# A helical minibinder against a putative N-acetyltransferase

The target was a putative N-acetyltransferase from Euryarchaeota: MIRRCGHRDLGRILEIEAKSFPKSAYNLITFLYFSRLYPDSFLVYEKSGRVCGYIIFDQKNGHILSIAVDPEYRRTGIGREFMREVFAKCGSGWVEVRTKNEVAKAFYKQLGFIVEGVIRGYYNNDDALVMVFQA

The starting design was a 93-residue minibinder: MLTLEEVLEILDESAEKGRPLSDSDLEKVALFIIDLIRAKDKEKLKEVWKKIKKVNTETVKQFLQGFSQAEKVHGGEGADSEPPRFFKKVFGE

The predicted pose of the binder on its target:
Amino acid sequence: MIRRCGHRDLGRILEIEAKSFPKSAYNLITFLYFSRLYPDSFLVYEKSGRVCGYIIFDQKNGHILSIAVDPEYRRTGIGREFMREVFAKCGSGWVEVRTKNEVAKAFYKQLGFIVEGVIRGYYNNDDALVMVFQA
Amino acid sequence: MLTLEEVLEILDESAEKGRPLSDSDLEKVALFIIDLIRAKDKEKLKEVWKKIKKVNTETVKQFLQGFSQAEKVHGGEGADSEPPRFFKKVFGE
Repeated sequence: MIRRCGHRDLGRILEIEAKSFPKSAYNLITFLYFSRLYPDSFLVYEKSGRVCGYIIFDQKNGHILSIAVDPEYRRTGIGREFMREVFAKCGSGWVEVRTKNEVAKAFYKQLGFIVEGVIRGYYNNDDALVMVFQA
Repeated sequence: MLTLEEVLEILDESAEKGRPLSDSDLEKVALFIIDLIRAKDKEKLKEVWKKIKKVNTETVKQFLQGFSQAEKVHGGEGADSEPPRFFKKVFGE
């Protein structure tokens, strides 16, 4: 079940974050900032009273700012459920990915994103792929 | 809801004791600062930030990291300047 993130979820979100991004995890303050900025589009997936993943997106345009699913719950459809929510609220979802980042490209491809375009020189020393999800 | 005086007192106590803020106090202070940022209250932000600089080093690092990264995303550093931090964070940037 997808619902809005509450403050009581942040401890579990930090655990998921640390498992998913051990070198670059967001801290509590970053997530508090997101909860204030994106209260209607900072969502969690809950199953049997346990938070399994989160997504933060810009509701105005479907721009996905952050997403993580606990490794133990990956490949169970949670990411797709998040994408359905983004599509339901925004009509589309999109993300920029470094052209050299094969892990990110594979991740979004598995979620049904397709490459729509390239922005040359978007990153330092790399281009950006613009990837779009349209159910 | 905390007042400015209450926030400053929390920060002064932490600095005086030389201990990091409790998780509860860290959250309260962070939310107060976020609300000041959203209200664009620069004078109160300066006042609070002066006190934060005097607290325990690890606490200061948490605030600097969290607000700096969040401000980049919030400040519109996407298409024109820097990619959204999610990409930098998730994928080794």

The site centred on a target helix bearing I29, L32, Y33, F34, R36 and L37, with strands and loops alongside. Binder helices 2 and 4 covered this largely hydrophobic ridge, and binder D35 formed a salt bridge with target R36. All structures and binding effects here were computed, not measured.

## Helix 5 and helix 2

For the F86Y, F91L mutant, predicted affinity held steady. The binder shifted and its Y86 reached target E96, to no evident benefit, while position 91 stayed out of contact. Neither mutation was kept.

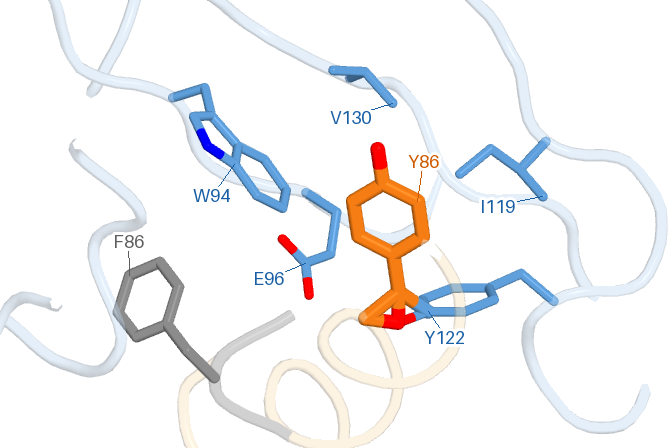
F86Y near target W94 and E96, with the old binder laid onto the new pose, the old side chain gray, the new one orange and target residues blue. Here and below, any dashes link polar atoms that lie close in one sampled model; the text counts only contacts that most of the models share.

Relative to the starting design, E27R, D35L, R85E and F91L greatly weakened the predicted association. No reliable placement emerged. Binder E27 had lain against target H7 and L32, and leucine could not replace D35's salt bridge, so losing these acids may have contributed.

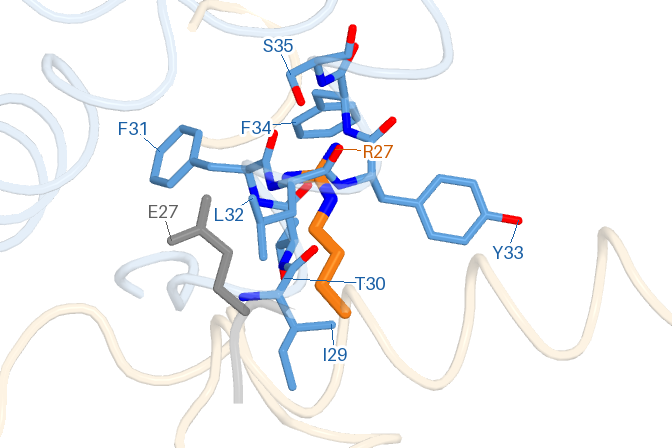
E27R overlaid on the earlier pose, near target L32 and Y33.

Carrying L31Y and I34T, the modelled complex appeared far more stable, and this became the best design so far. Binder Y31 kept leucine's contacts with target L32 and R36 and added a hydrogen bond to target S35. The smaller T34 still met target Y33 and R36, trading L32 for L37. The binder shifted, bringing its L26 and Q62 onto target I29 and its A30 onto target L32. I suspect both the hydrogen bond and the reseating helped, though neither mutation was tested alone.

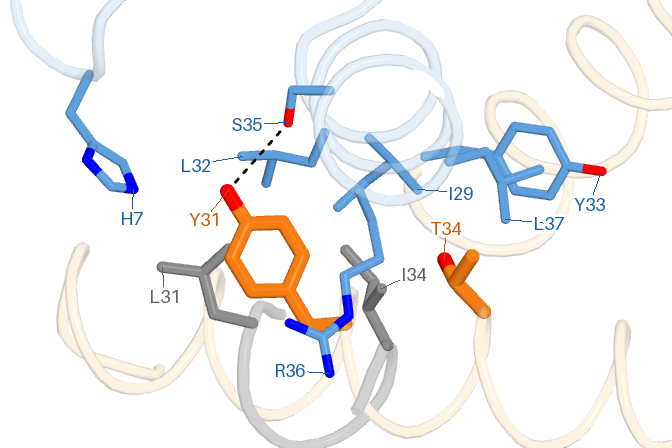
L31Y and I34T beside target L32, Y33, S35, R36 and L37.

## The two helices along the ridge

Compared with the best design so far, L26F, Q62W, F63K and G66T produced much looser predicted binding, with no dependable pose. Binder L26, Q62 and F63 had all touched target I29, and G66 had made a backbone hydrogen bond to target T30. Extra bulk and charge plausibly disrupted this close fit.

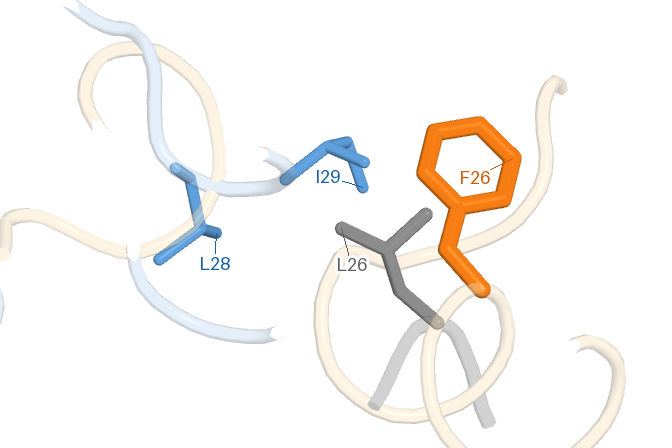
L26F overlaid on the earlier pose, with target L28 and I29.

D35S with A70Q was predicted to make the design bind far worse, and its position became uncertain. Serine gave up the salt bridge to target R36, while glutamine put a long polar group where alanine had nestled against target Y33 and F34. Either could have been costly.

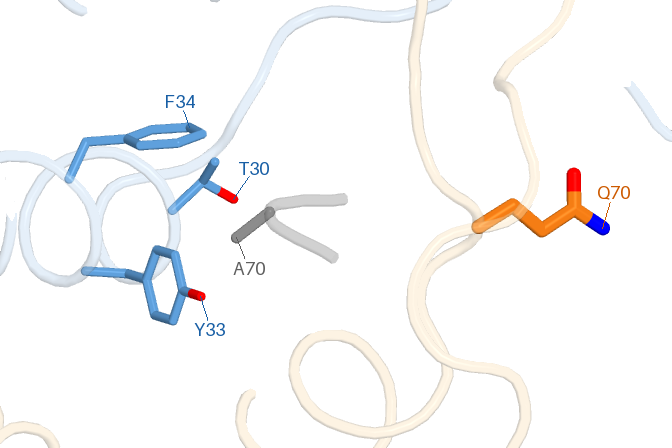
A70Q overlaid on the earlier pose, near target T30, Y33 and F34.

L26F with Q62N seemed to hurt predicted binding badly, leaving no trustworthy pose. Phenylalanine may have crowded target L28 and I29, where leucine had fitted. Asparagine could in principle preserve binder Q62's backbone hydrogen bond to target N27, but might fall short of target I29.

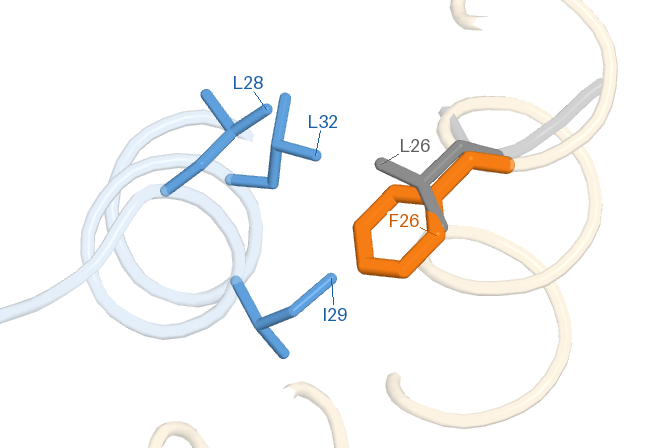
L26F overlaid on the earlier pose, beside target L28, I29 and L32.

For the Y31S, T34Y mutant, computed affinity declined steeply, and the binder could not be placed with confidence. Serine removed the ring lying on target L32 and R36, while tyrosine needed more room than threonine beside target Y33 and L37. Which position held the large side chain apparently mattered.

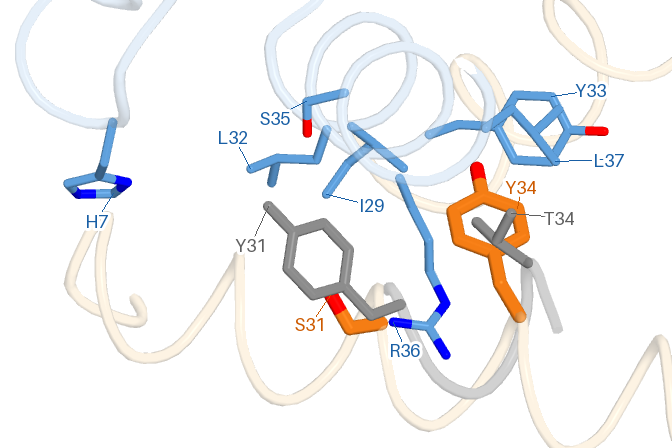
Y31S and T34Y beside target L32, Y33, S35, R36 and L37.

Relative to the best design so far, T34V, A70I, G76S and D80Y weakened the predicted association. Binder V34 kept threonine's partners, I70 added target L37, and Y80 reached target W94, E96 and I119, while S76 made no lasting contact. But the binder moved, its Q62 and F67 leaving target I29 and its G66 losing the hydrogen bond to target T30. The new packing apparently did not repay those losses.

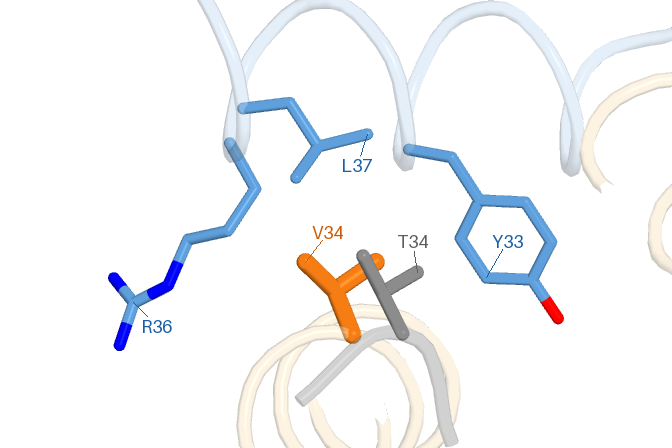
T34V against target Y33, R36 and L37.

Carrying L26F and G66S, the modelled complex appeared far less stable and had no well-defined pose. Even serine may have been too large where glycine let the binder backbone approach target T30. However, L26F had accompanied each large loss involving position 66 so far, so their effects could not be separated.

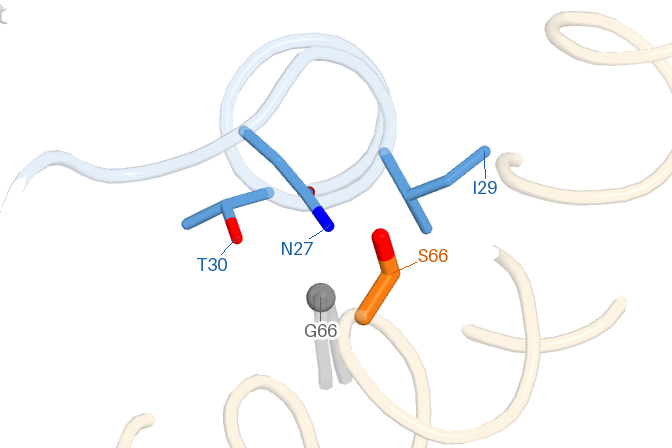
G66S overlaid on the earlier pose, near target N27, I29 and T30.

## Helix 4 and its neighbours

F63I and G76W produced predicted binding equivalent to the best design so far, and were not kept. Isoleucine only grazed target I29, which phenylalanine had rested against, and tryptophan found no consistent partner. The ring at binder position 63 seemed dispensable here.

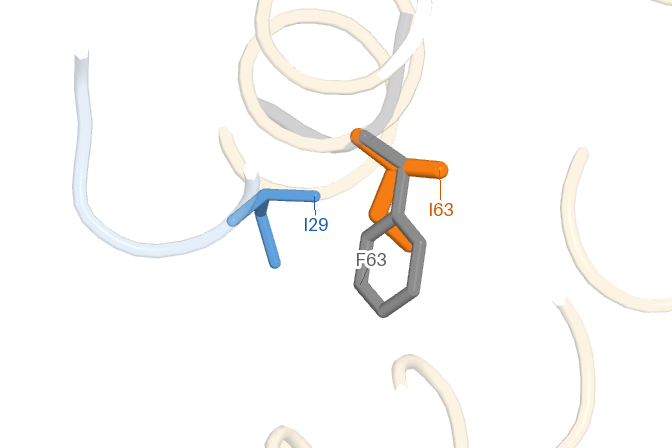
F63I beside target I29.

A70L with E77D was predicted to make the design bind much worse. Leucine retained alanine's contacts with target Y33 and F34, and aspartate merely brushed target R98. The pose changed, with binder T34 leaving target Y33 and binder Q62 and F67 leaving target I29. As with A70I, a larger side chain may have levered the binder off the ridge.

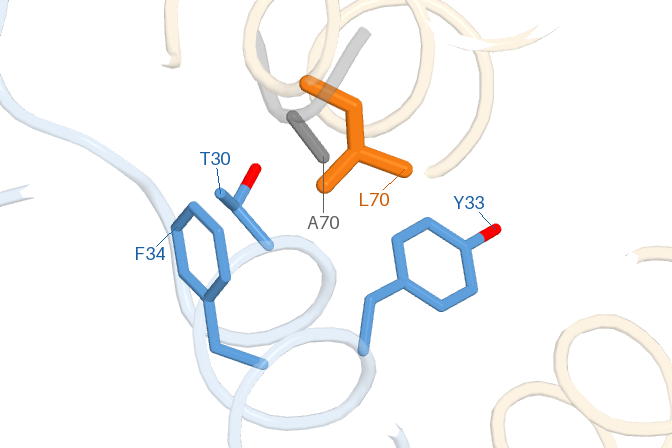
A70L beside target T30, Y33 and F34.

F63R, F67M, V73I and A79F seemed to hurt predicted binding severely, and no credible pose remained. Binder F63 and F67 had both covered target I29, and F67 also met target Y33, so a charge and a flexible chain probably made poor substitutes. The effects of enlarging binder V73, beside target Y26, F34 and L65, and the peripheral A79 were unresolved.

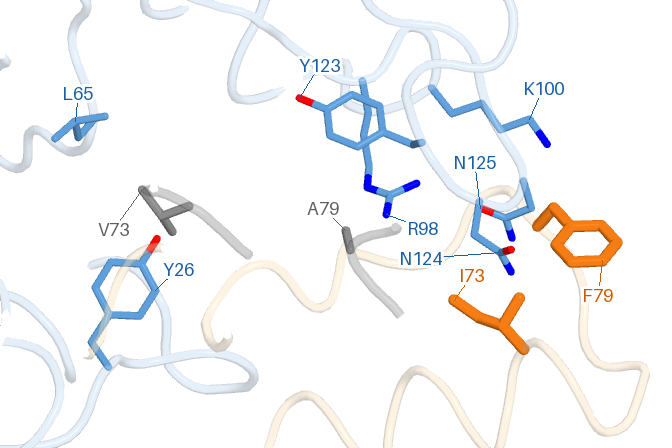
V73I and A79F overlaid on the earlier pose, near target Y26, L65 and N124.

For the Y31M, Q69L, G76Y, A79N mutant, predicted affinity fell sharply. Methionine kept the packing on target L32 and R36 but lost the hydrogen bond to target S35. Leucine still touched target Y26, but gave up glutamine's hydrogen bonds to target T30 and the backbone of target A25 and N27. Binder Y76 and N79 found no stable partners in the shifted pose. The missing hydrogen bonds offered the likeliest explanation.

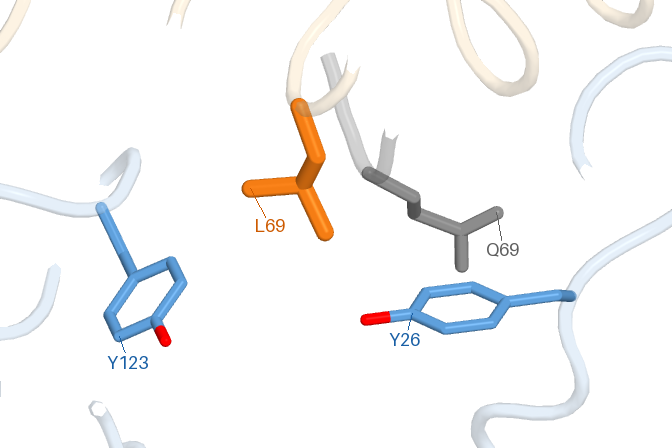
Q69L near target Y26 and Y123, with the old binder laid onto the new pose.

Relative to the best design so far, A30L, Q65T, V73W and D80L greatly weakened the predicted association, leaving the placement unreliable. Binder A30 had sat against target L32, and V73 against target Y26, F34 and L65, so larger groups may not have fitted. Binder Q65 and D80 had made little or no contact.

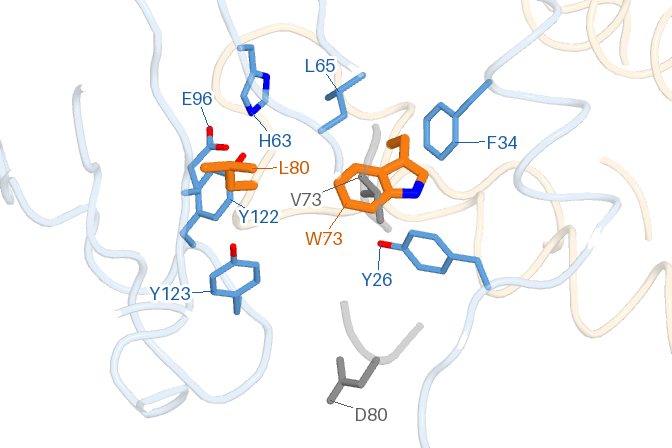
V73W and D80L overlaid on the earlier pose, near target F34, L65 and E96.

Carrying F63L, G66K, A70V and D80T, the modelled complex appeared much less stable, without a convincing pose. Lysine and valine again enlarged the small binder residues facing target T30, Y33 and F34. Crowding there seemed more likely than a problem at position 63, where isoleucine had been tolerated.

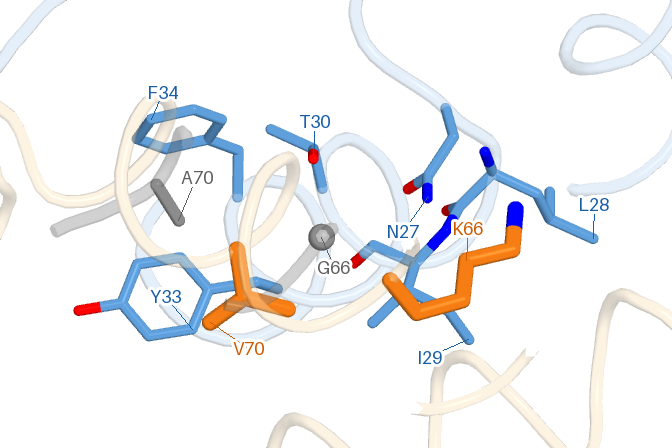
G66K and A70V overlaid on the earlier pose, near target T30, Y33 and F34.

## The rims of the site

E27K, Y31W, D35Q and A79L produced far looser predicted binding than the best design so far, and an uncertain pose. Binder E27 had been hydrogen-bonded to target H7, Y31 to target S35, and D35 paired with target R36. Replacing all these polar groups probably cost too much.

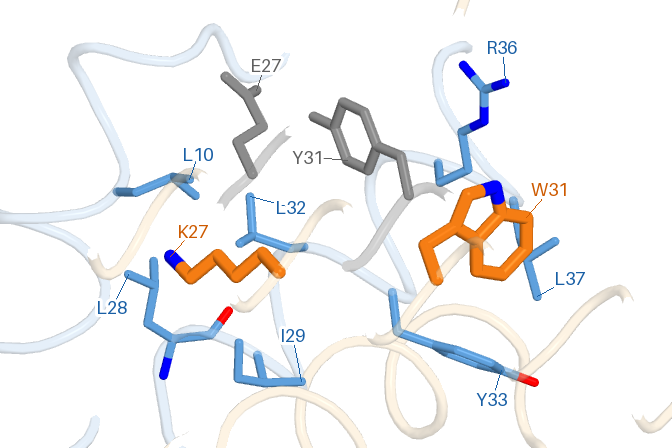
E27K and Y31W overlaid on the earlier pose, near target L32 and R36.

D23F, V73K, G76Y and E77N were predicted to make the design bind better, and were carried forward. Binder F23 covered target L10 and L28, which aspartate had not engaged. Binder K73 left target Y26, but kept valine's contacts with target F34 and L65 and formed a salt bridge with target E96, a good use of lysine's greasy stem and charged tip. Binder Y76 lay on target I119 and Y122, and N77 newly met target H63. No single mutation could take the credit, and Y76 had found no partner in an earlier mutant, so its contacts may have depended on the accompanying shift in pose.

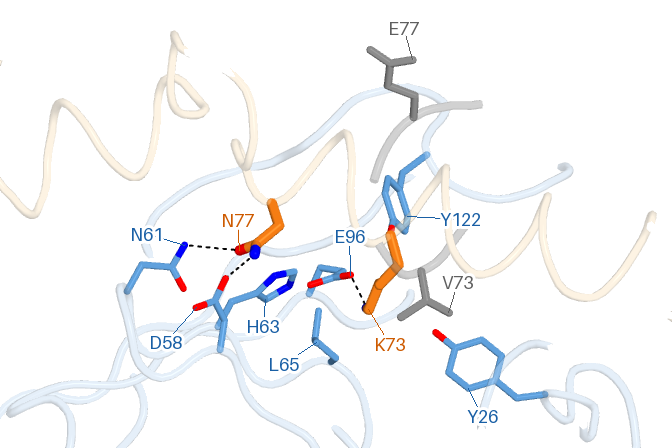
V73K and E77N near target H63, L65 and E96.

K72H with D80Q seemed not to matter for predicted binding against that new best design, and was not kept. Where lysine had been free, histidine packed against target Y122 and Y123 and hydrogen-bonded to the former's backbone. Glutamine just brushed target I119. The contacts did not explain the lack of gain.

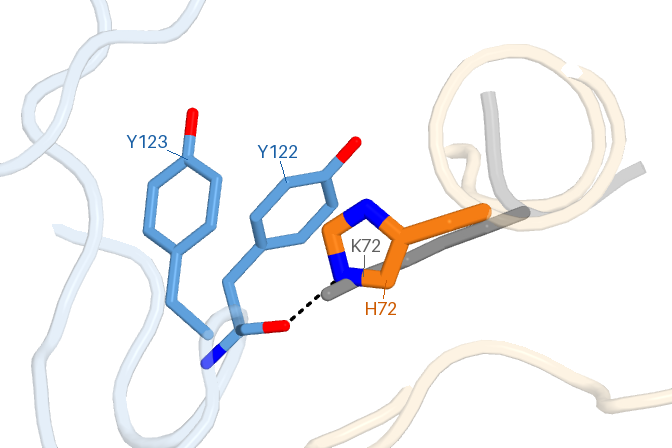
K72H beside target Y122 and Y123.

## The whole interface

The best design overall carried D23F, L31Y, I34T, V73K, G76Y and E77N. It had a confidently modelled interface and was predicted to bind far better than the start.

Its sequence was: MLTLEEVLEILDESAEKGRPLSFSDLEKVAYFITDLIRAKDKEKLKEVWKKIKKVNTETVKQFLQGFSQAEKKHGYNGADSEPPRFFKKVFGE

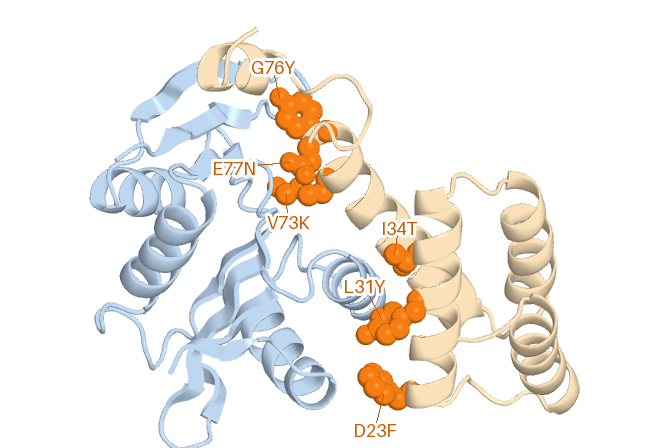
The final complex, with the target pale blue, the binder pale orange and side chains that differ from the start as orange spheres.

The predictions favored close hydrophobic cover of target I29, L32 and Y33, supplied by binder L26, F63 and F67 and the small A30 and A70, with a compact T34 and glycine at 66. Around that core they favored matched polar groups: binder E27 for target H7, Y31 for target S35, D35 for target R36, and Q69 for target T30 and its nearby backbone. At the rims, they favored aromatics at binder 23 and 76 together with K73, reaching target E96, and N77.

Most mutations came in groups, so these preferences remain inferences. The predictions argued against enlarging binder positions 26, 30, 66 or 70, stripping out the polar partners, or gaining peripheral contacts at the expense of the grip on target I29.